Interviewer: How does a binder cover a greasy patch of leucine, isoleucine and phenylalanine while accommodating the charges and amides around it? That is the problem at this site on a DUF4180 domain-containing protein from Anaerofustis.

The target sequence is: MKIYNINKNNKDISVIESEDILINDVNSGLDFAMEVSNMTGINNIIVNKEAVDDVLFDLKNKILGELLQKYINYNIKFAVIGDFSKFKSKALNDFIYEINNGRDFFFVEDIDTAVEKMTSNL

The starting minibinder, 70 residues long, is: QTEEEIYAAFMLLFIEYAQEMRELNEELERYRSQGGGNREAIREVEEKKREVEREFSERLRALYEALASL

Co-folded model of the target and the binder:
Amino acid sequence: MKIYNINKNNKDISVIESEDILINDVNSGLDFAMEVSNMTGINNIIVNKEAVDDVLFDLKNKILGELLQKYINYNIKFAVIGDFSKFKSKALNDFIYEINNGRDFFFVEDIDTAVEKMTSNL
Amino acid sequence: QTEEEIYAAFMLLFIEYAQEMRELNEELERYRSQGGGNREAIREVEEKKREVEREFSERLRALYEALASL
């Protein structure tokens, strides 16, 4: 697991890169964000998709929705960078498209896009 | 078809929740940036956040139950 910080437009972001799964349920996802926040003092978090179990991207598993609620509660902004094109569900793809137009959660292909969206002053 | 309707309801629920919580968090930040003397106002915003969270949790659970019944 590698952690480094970025500062852009007076916003700090913690970037986590892991070859191992760090998030596979609501509790591990919350523990992950709280640990990053405790270590860095930063609530704007980017992680690579390989660290996030694919189980989260099937809403029937009751994980992603509850996790994002908790992230909103703790004022955490969260981005996952990686290849989301393998998901063929129209419903999931529509969900990702709409949430990416918000201000809190971003599922995007590259770090530059994630940083840009997270450092928006809106 | 029905799955698509439930996912659309998830999207609407999250958009509504994120917007409402953002407004409350901005209000909270304004009170906290004014220095001391805003404890009661801060408490009222925090209580409203808990109410909004509770309502969201109930609606989220209902959507999960609807999805599981497919």
């Amino acid at each position: 697991m590698k952690i480094y910080n970025i500062n852009k437009n007076n916003k700090d972001i913690s970037v986590i890169e892991s070859e191992d799964i760090l998030i596979n349920d609501v509790n591990s996802g919350l523990d992950f964000a709280m640990e990053v926040s405790n270590m860095t003092g930063i609530n704007n978090i980017i992680v690579n998709k390989e660290a996030v179990d694919d189980v989260l991207f099937d809403l029937k598993n009751k994980i992603l929705g509850e996790l994002l609620q908790k992230y909103i509660n703790y004022n955490i902004k969260f981005a996952v960078i990686g290849d989301f094109s393998k998901f063929k569900s129209k419903a999931l793809n529509d969900f990702i498209y709409e949430i990416n137009n918000g201000r809190d959660f971003f599922f995007v292909e590259d770090i530059d896009t994630a940083v840009e969206k997270m450092t928006s002053n809106l | 078809q029905t799955e698509e309707e439930i996912y659309a309801a998830f999207m609407l629920l999250f958009i509504e929740y994120a917007q409402e919580m953002r407004e409350l968090n901005e209000e909270l930040e304004r009170y906290r940036s004014q220095g001391g003397g805003n404890r009661e106002a801060i408490r009222e915003v925090e209580e409203k956040k808990r109410e909004v969270e509770r309502e969201f949790s109930e609606r989220l659970r209902a959507l999960y139950e609807a999805l599981a019944s497919l």

Designer: The binder meets the site with two helices. The first supplies most of the hydrophobic contact, and the second touches target residues including Lys60, Gln69 and Asn73. All structures and binding changes here are computed, and none is confirmed by experiment.

Interviewer: The first trial changes the binder's arginine 22 to glutamate. Is it worth it?

Designer: Probably not; binding is predicted to fall sharply. Arg22 lies against target Arg103 and forms a salt bridge with target Asp104. The variant has no reliable pose, so repulsion between glutamate and Asp104 is only an inference. The starting sequence remains the working design.

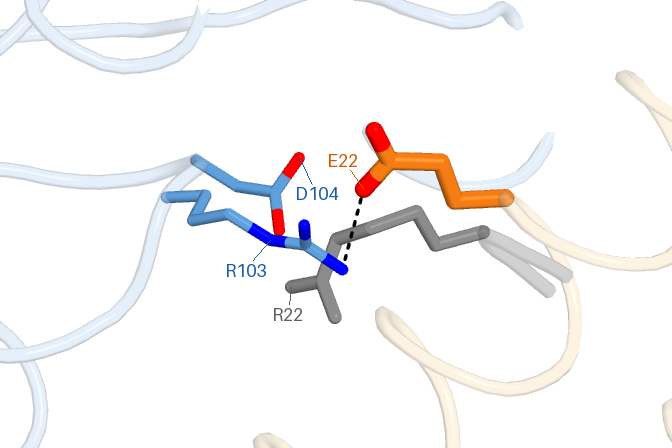
Binder arginine 22 to glutamate near target Arg103 and Asp104, with the old side chain gray, the new one orange and target residues blue. The close-ups each come from a single predicted structure, whose polar contacts are dashed; some don't hold up in repeat predictions, and the text doesn't count them.

Interviewer: Is binding enhanced by asparagine 25 to arginine?

Designer: Yes, greatly, in the prediction. Asn25 only grazes target Ile72 and Asn75. Arginine hydrogen-bonds to the target backbone at Ile72 and Asn73 and rests on Asn75, so its reach and hydrogen-bond donors probably suit this edge. Binder Phe10 also gains contact with target Phe95. Arg25 joins the working design.

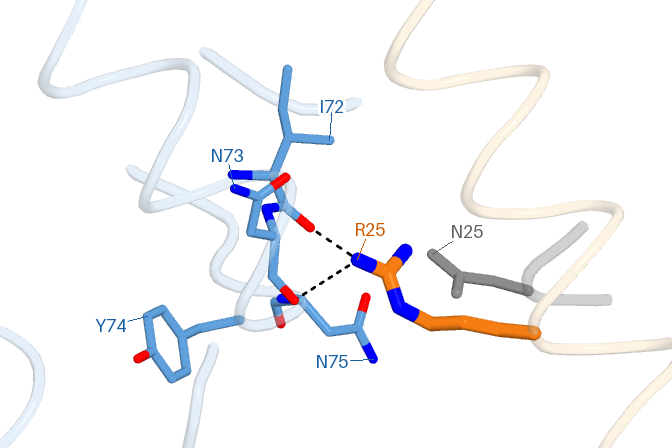
Binder asparagine 25 to arginine, with target Ile72, Asn73, Tyr74 and Asn75.

Interviewer: Should I worry about tyrosine 7 to arginine, glutamate 53 to histidine and phenylalanine 56 to leucine?

Designer: Yes, binding is predicted to worsen greatly. Tyr7 covers target Leu59, Ala91, Leu92 and Phe95, while Glu53 and Phe56 meet target Asn73 and Gln69. A charge may suit that hydrophobic patch poorly, but no dependable pose emerges to show the cause. The set is dropped.

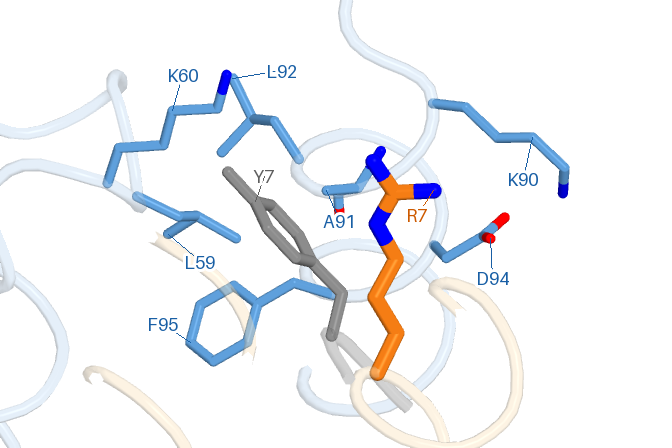
Binder tyrosine 7 to arginine, with target Leu59, Ala91, Leu92 and Phe95.

Interviewer: Hypothetically, would methionine 11 to phenylalanine, tyrosine 17 to glutamate and glutamate 53 to asparagine make binding worse or better?

Designer: Worse, as modelled, so none stays. The binder sits differently, with position 11 leaving target Glu98 and Ile99 for Leu59, Lys62 and Gly65 while still touching Phe95. Positions 17 and 53 both lose their hydrogen bonds to target Asn73.

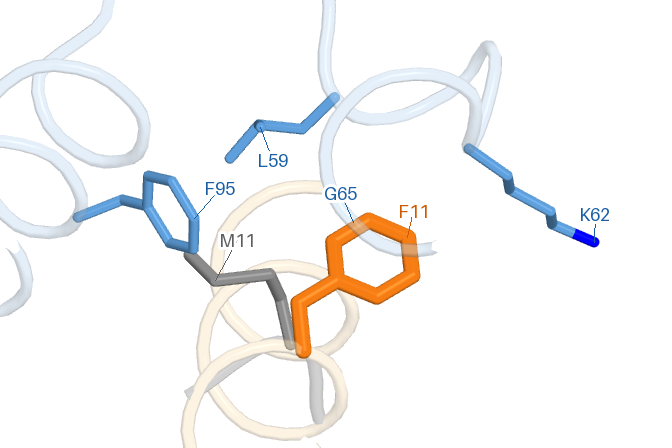
Binder methionine 11 to phenylalanine, old binder overlaid on the new pose, with target Leu59, Lys62, Gly65 and Phe95.

Interviewer: What happens with glutamine 1 to arginine and methionine 11 to isoleucine?

Designer: Predicted binding gets weaker, and the pair is dropped. Position 1 makes no lasting contact either way. The shorter, branched isoleucine keeps target Phe95 and Glu98 but misses Ile99, and binder Tyr7 and Phe10 lose some packing. Neither substitution can be blamed alone.

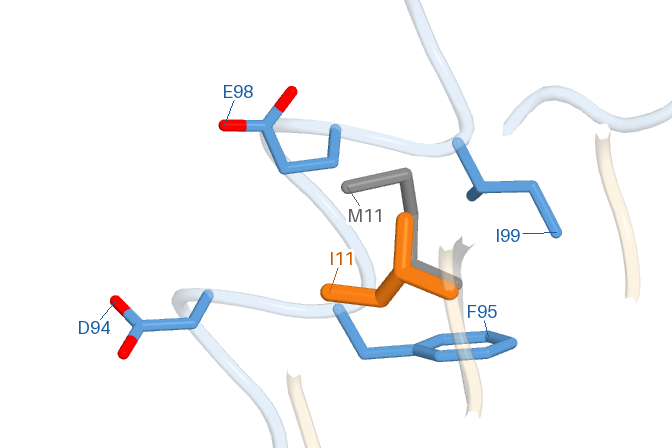
Binder methionine 11 to isoleucine, with target Phe95, Glu98 and Ile99.

Interviewer: Are glutamate 4 to glutamine, tyrosine 7 to glutamate and arginine 25 to leucine worth making?

Designer: Probably not; a loss of binding is predicted. Position 4 lets go of target Ala91, which is all that Glu7 retains of the tyrosine's patch. Leu25 touches target Ile72, but its side chain cannot donate arginine's hydrogen bonds. The working design stands.

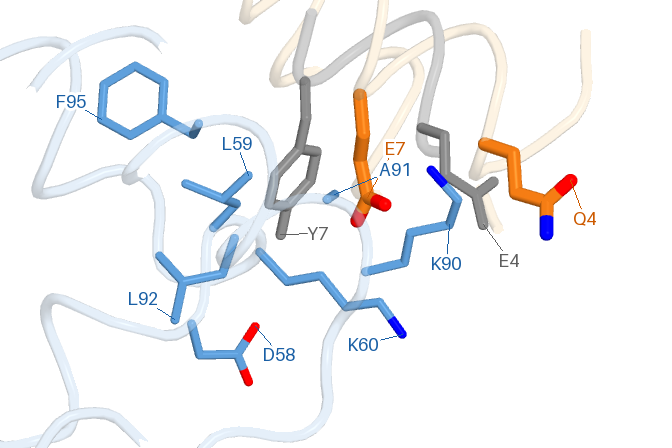
Binder tyrosine 7 to glutamate and glutamate 4 to glutamine, with target Leu59, Ala91, Leu92 and Phe95.

Interviewer: Do phenylalanine 10 to tyrosine, serine 57 to alanine and leucine 67 to isoleucine enhance binding?

Designer: No, computed binding is greatly diminished. Phe10 normally touches target Leu59 and Phe95, Ser57 hydrogen-bonds to target Gln69, and Leu67 meets target Leu59 and Lys60. The pose changes and none of the replacements holds a contact. All are discarded.

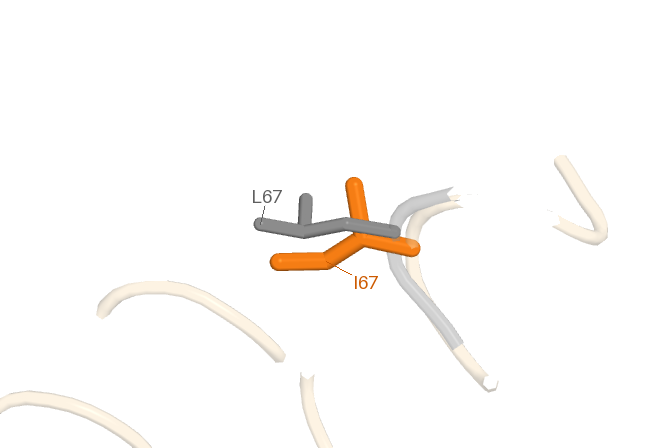
Binder leucine 67 to isoleucine, old binder overlaid on the new pose, with no target residue close enough to draw.

Interviewer: I'm worried that methionine 11 to isoleucine, isoleucine 15 to valine and glutamate 53 to asparagine might wreck binding. Should I be?

Designer: No, they are expected to enhance it, and all are kept. Asn53 preserves the hydrogen bond to target Asn73 and adds bonds to Gln69, plausibly helped by an amide's ability to both donate and accept. Ile11 trades target Ile99 for Asp94, and position 15 still just brushes target Glu98. Both Ile11 and Asn53 appear in earlier losing sets, so context seems to matter.

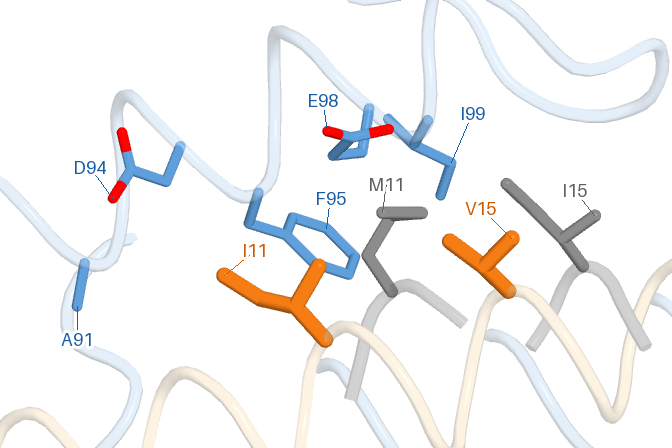
Binder methionine 11 to isoleucine and isoleucine 15 to valine, with target Asp94, Phe95, Glu98 and Ile99.

Interviewer: Would arginine 22 to methionine, arginine 25 to lysine and leucine 60 to proline be worse or better?

Designer: Much worse for predicted binding, so they are dropped. In a changed pose, position 22 moves from target Arg103 to Ile72 and Asn73, and position 25 loses its hydrogen bonds to target Ile72 and Asn75. Proline may also distort the binder's second helix.

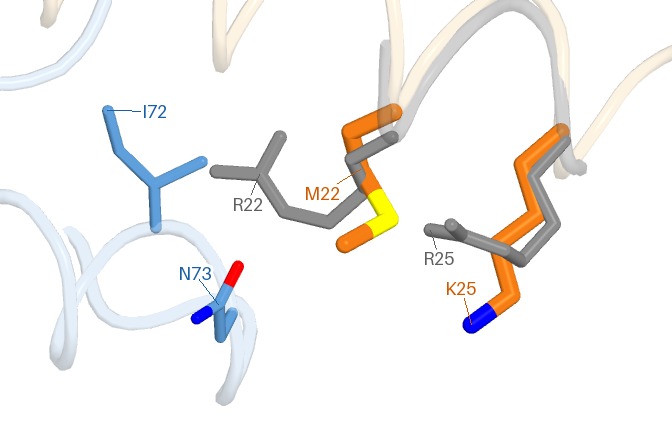
Binder arginine 22 to methionine and arginine 25 to lysine, old binder overlaid on the new pose, with target Ile72 and Asn73.

Interviewer: What happens if we go with tyrosine 17 to phenylalanine, arginine 32 to glutamine and glutamate 47 to arginine?

Designer: Modelled binding improves, and all three carry forward. Phe17 keeps the ring against target Gln69 and Ile72, so the lost hydroxyl bond to Asn73 seems dispensable. Positions 32 and 47 have no stable target contact before or after. Binder Tyr7 and Tyr64 gain hydrogen bonds to the target backbone, though credit cannot be assigned to one substitution.

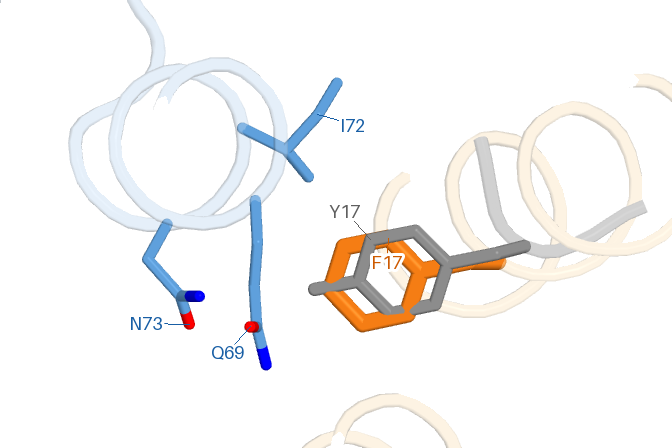
Binder tyrosine 17 to phenylalanine, with target Gln69, Ile72 and Asn73.

Interviewer: Consider phenylalanine 10 to valine, phenylalanine 14 to leucine and arginine 22 to lysine. Worth it?

Designer: Probably not; binding is predicted to drop. Phe14 spans target Leu68, Ile72, Ile99 and Phe105, whereas leucine reaches only Leu68. Val10 loses target Leu59 and Gly65 and hardly meets Phe95, and Lys22 leaves target Arg103. The smaller side chains probably underfill the hydrophobic surface. None is kept.

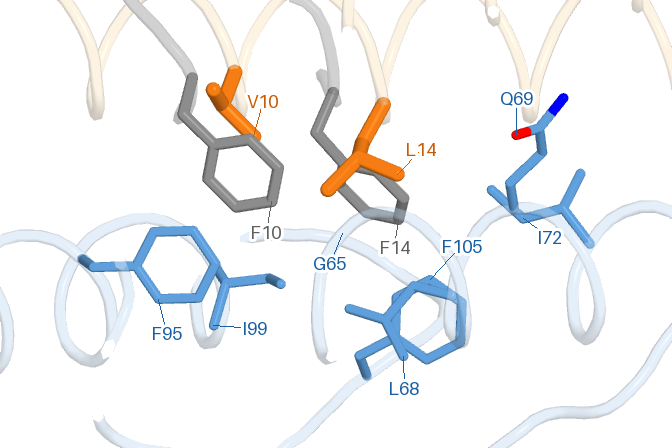
Binder phenylalanine 14 to leucine and phenylalanine 10 to valine, with target Leu68, Ile72, Phe95, Ile99 and Phe105.

Interviewer: Is binding enhanced by tyrosine 7 to phenylalanine, asparagine 53 to aspartate and phenylalanine 56 to histidine?

Designer: No, it is sharply diminished in the prediction, and the working design stands. Without the hydroxyl, position 7 loses its bond to the backbone of target Leu59, along with contact with Leu92. Asp53 and His56 keep their predecessors' partners. A new charge at 53 might be costly, but the contacts hardly explain so large a fall.

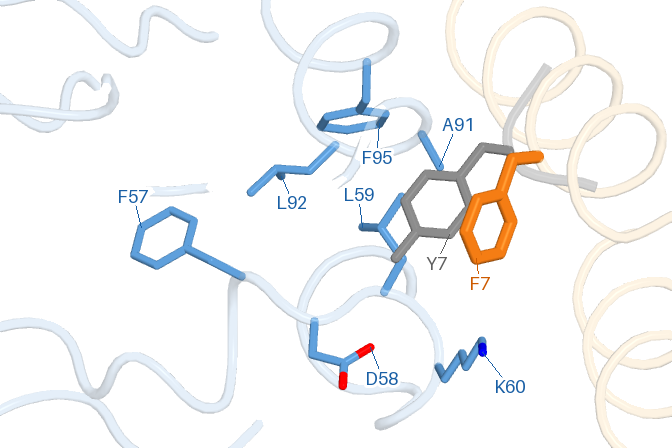
Binder tyrosine 7 to phenylalanine, with target Leu59, Ala91 and Leu92.

Interviewer: Should I fear glutamate 16 to aspartate with glutamate 23 to valine?

Designer: No, they seem to leave predicted binding alone. Both positions lie on the first helix without a persistent target contact, before or after. The pair is not adopted.

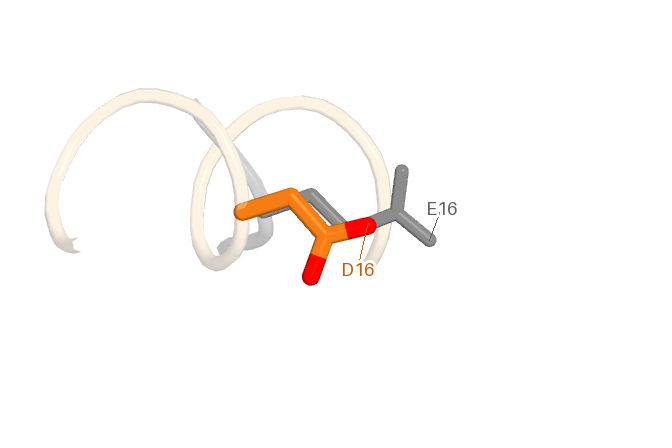
Binder glutamate 16 to aspartate, with no target residue near enough to draw.

Interviewer: Hypothetically, is binding worse or better with tyrosine 7 to tryptophan and arginine 22 to tyrosine?

Designer: Better, by prediction, and both enter the working design. Trp7 gives up the backbone bond and target Leu92, but lays its larger ring across target Leu59, Lys60 and Ala91. Tyr22 rests on target Arg103 without arginine's like charge, and binder Gln19 gains a hydrogen bond to that same residue. Either substitution could contribute.

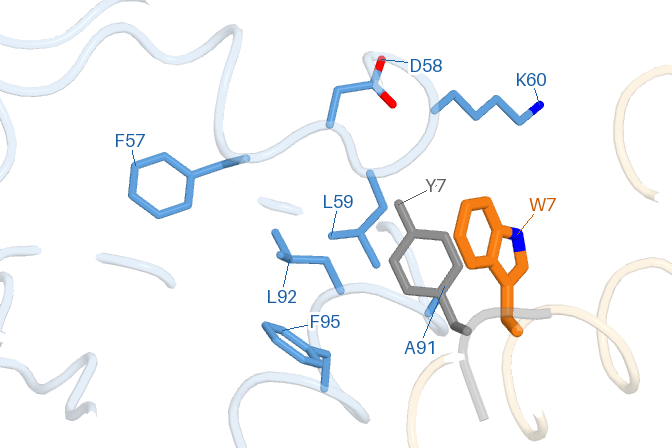
Binder tyrosine 7 to tryptophan, with target Leu59, Lys60, Ala91 and Leu92.

Interviewer: What comes of glutamate 3 to arginine, alanine 18 to serine and arginine 25 to glutamine?

Designer: Computed binding weakens, so none stays. Reversing the charge at 3 removes a salt bridge to target Lys60, and Gln25 loses arginine's contact with target Asn75. Ser18 gains a hydrogen bond to target Asp104, apparently too little to compensate.

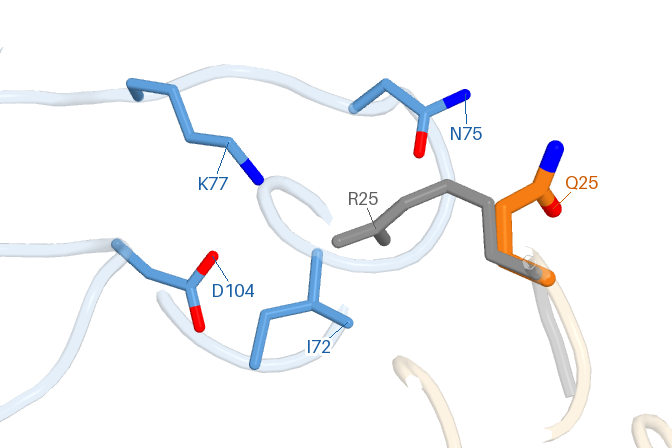
Binder arginine 25 to glutamine, with target Ile72, Asn75, Lys77 and Asp104.

Interviewer: Is tyrosine 22 to arginine with leucine 60 to alanine worthwhile?

Designer: Not for binding; essentially no change is expected. Arg22 again brings a like charge beside target Arg103. Binder Gln19 loses its bond to that residue while binder Glu26 gains a salt bridge to it, perhaps an even trade. Position 60 holds no contact in either form. The working design is unchanged.

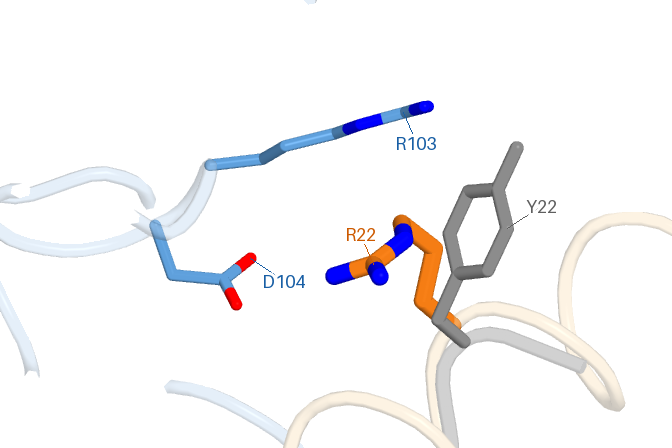
Binder tyrosine 22 to arginine, with target Arg103 and Asp104.

Interviewer: Do glutamate 3 to glutamine, asparagine 53 to histidine and tyrosine 64 to serine enhance binding?

Designer: No, predicted binding falls steeply, and the set is dropped. It replaces the acid paired with target Lys60, the amide bonded to target Gln69 and Asn73, and the ring covering target Leu59, Lys60 and Lys62. No trustworthy pose remains, and which loss matters most is unclear.

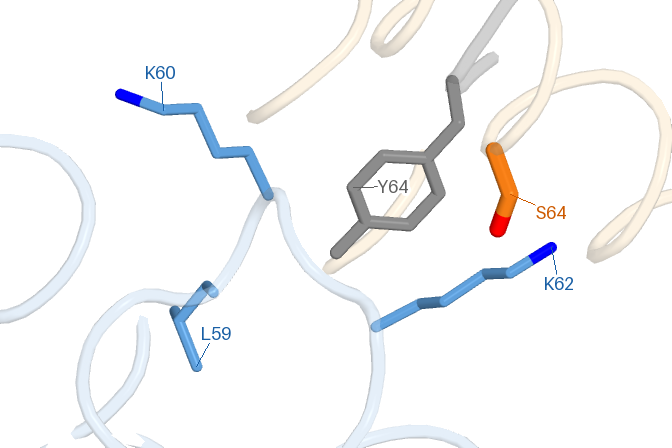
Binder tyrosine 64 to serine, with target Leu59, Lys60 and Lys62.

Interviewer: Should alanine 9 to leucine, tyrosine 22 to arginine and alanine 66 to glutamate worry me?

Designer: Yes, binding is predicted to worsen, so they are left out. Arg22 stays against target Arg103 and adds a salt bridge to Asp104, while positions 9 and 66 remain off the interface. Binder Phe10, Gln19 and Tyr64 lose contacts, but they also do so in the neutral trial restoring Arg22, so the contacts leave this decline unexplained.

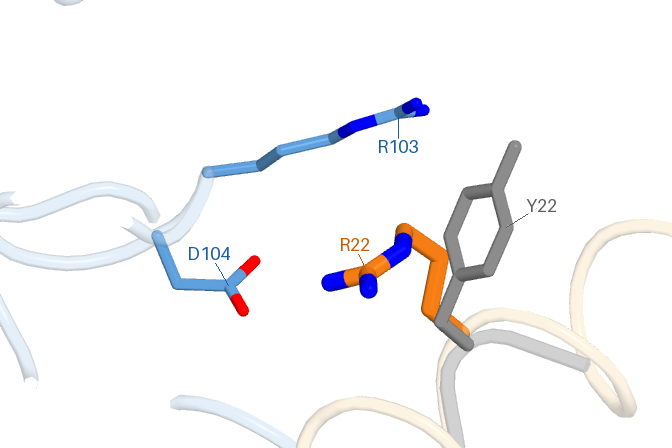
Binder tyrosine 22 to arginine, beside target Arg103 and Asp104.

Interviewer: Which design comes out best overall?

Designer: The working design carrying Trp7, Ile11, Val15, Phe17, Tyr22, Arg25, Gln32, Arg47 and Asn53. It is predicted to bind far better than the start, with a confidently modelled interface.

Its sequence is: QTEEEIWAAFILLFVEFAQEMYELREELERYQSQGGGNREAIREVERKKREVNREFSERLRALYEALASL

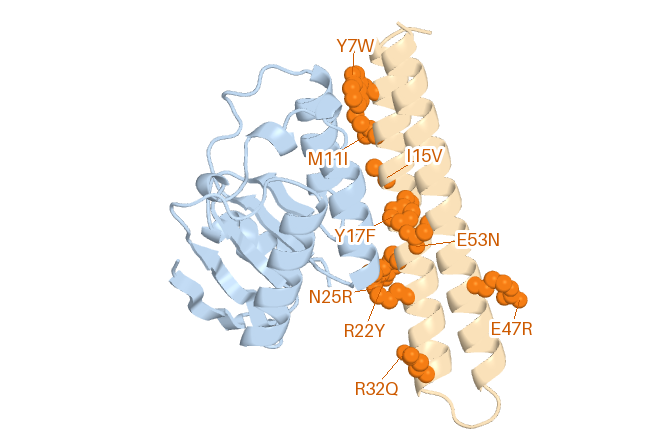
The final complex, with the target pale blue, the binder pale orange and side chains that differ from the start as orange spheres.

Interviewer: What does this target want from a binder?

Designer: The predictions favor a large hydrophobic face on the first helix: tryptophan at 7 against target Leu59 and Ala91, phenylalanines at 10 and 14 with isoleucine at 11 around target Phe95, and an aromatic ring at 17 over target Gln69 and Ile72.

Around that face, they favor an acid at 3 for target Lys60, asparagine at 53 for target Gln69 and Asn73, and tyrosine at 64 for target Leu59. Position 22 accommodates tyrosine or arginine against target Arg103. Arginine at 25, reaching target Asn75, has the clearest support, since the other preferences come from grouped substitutions.

They disfavor glutamate at 22 and, less certainly, charge at 7, smaller side chains at 10, 14 and 64, histidine or aspartate at 53, and proline within the second helix.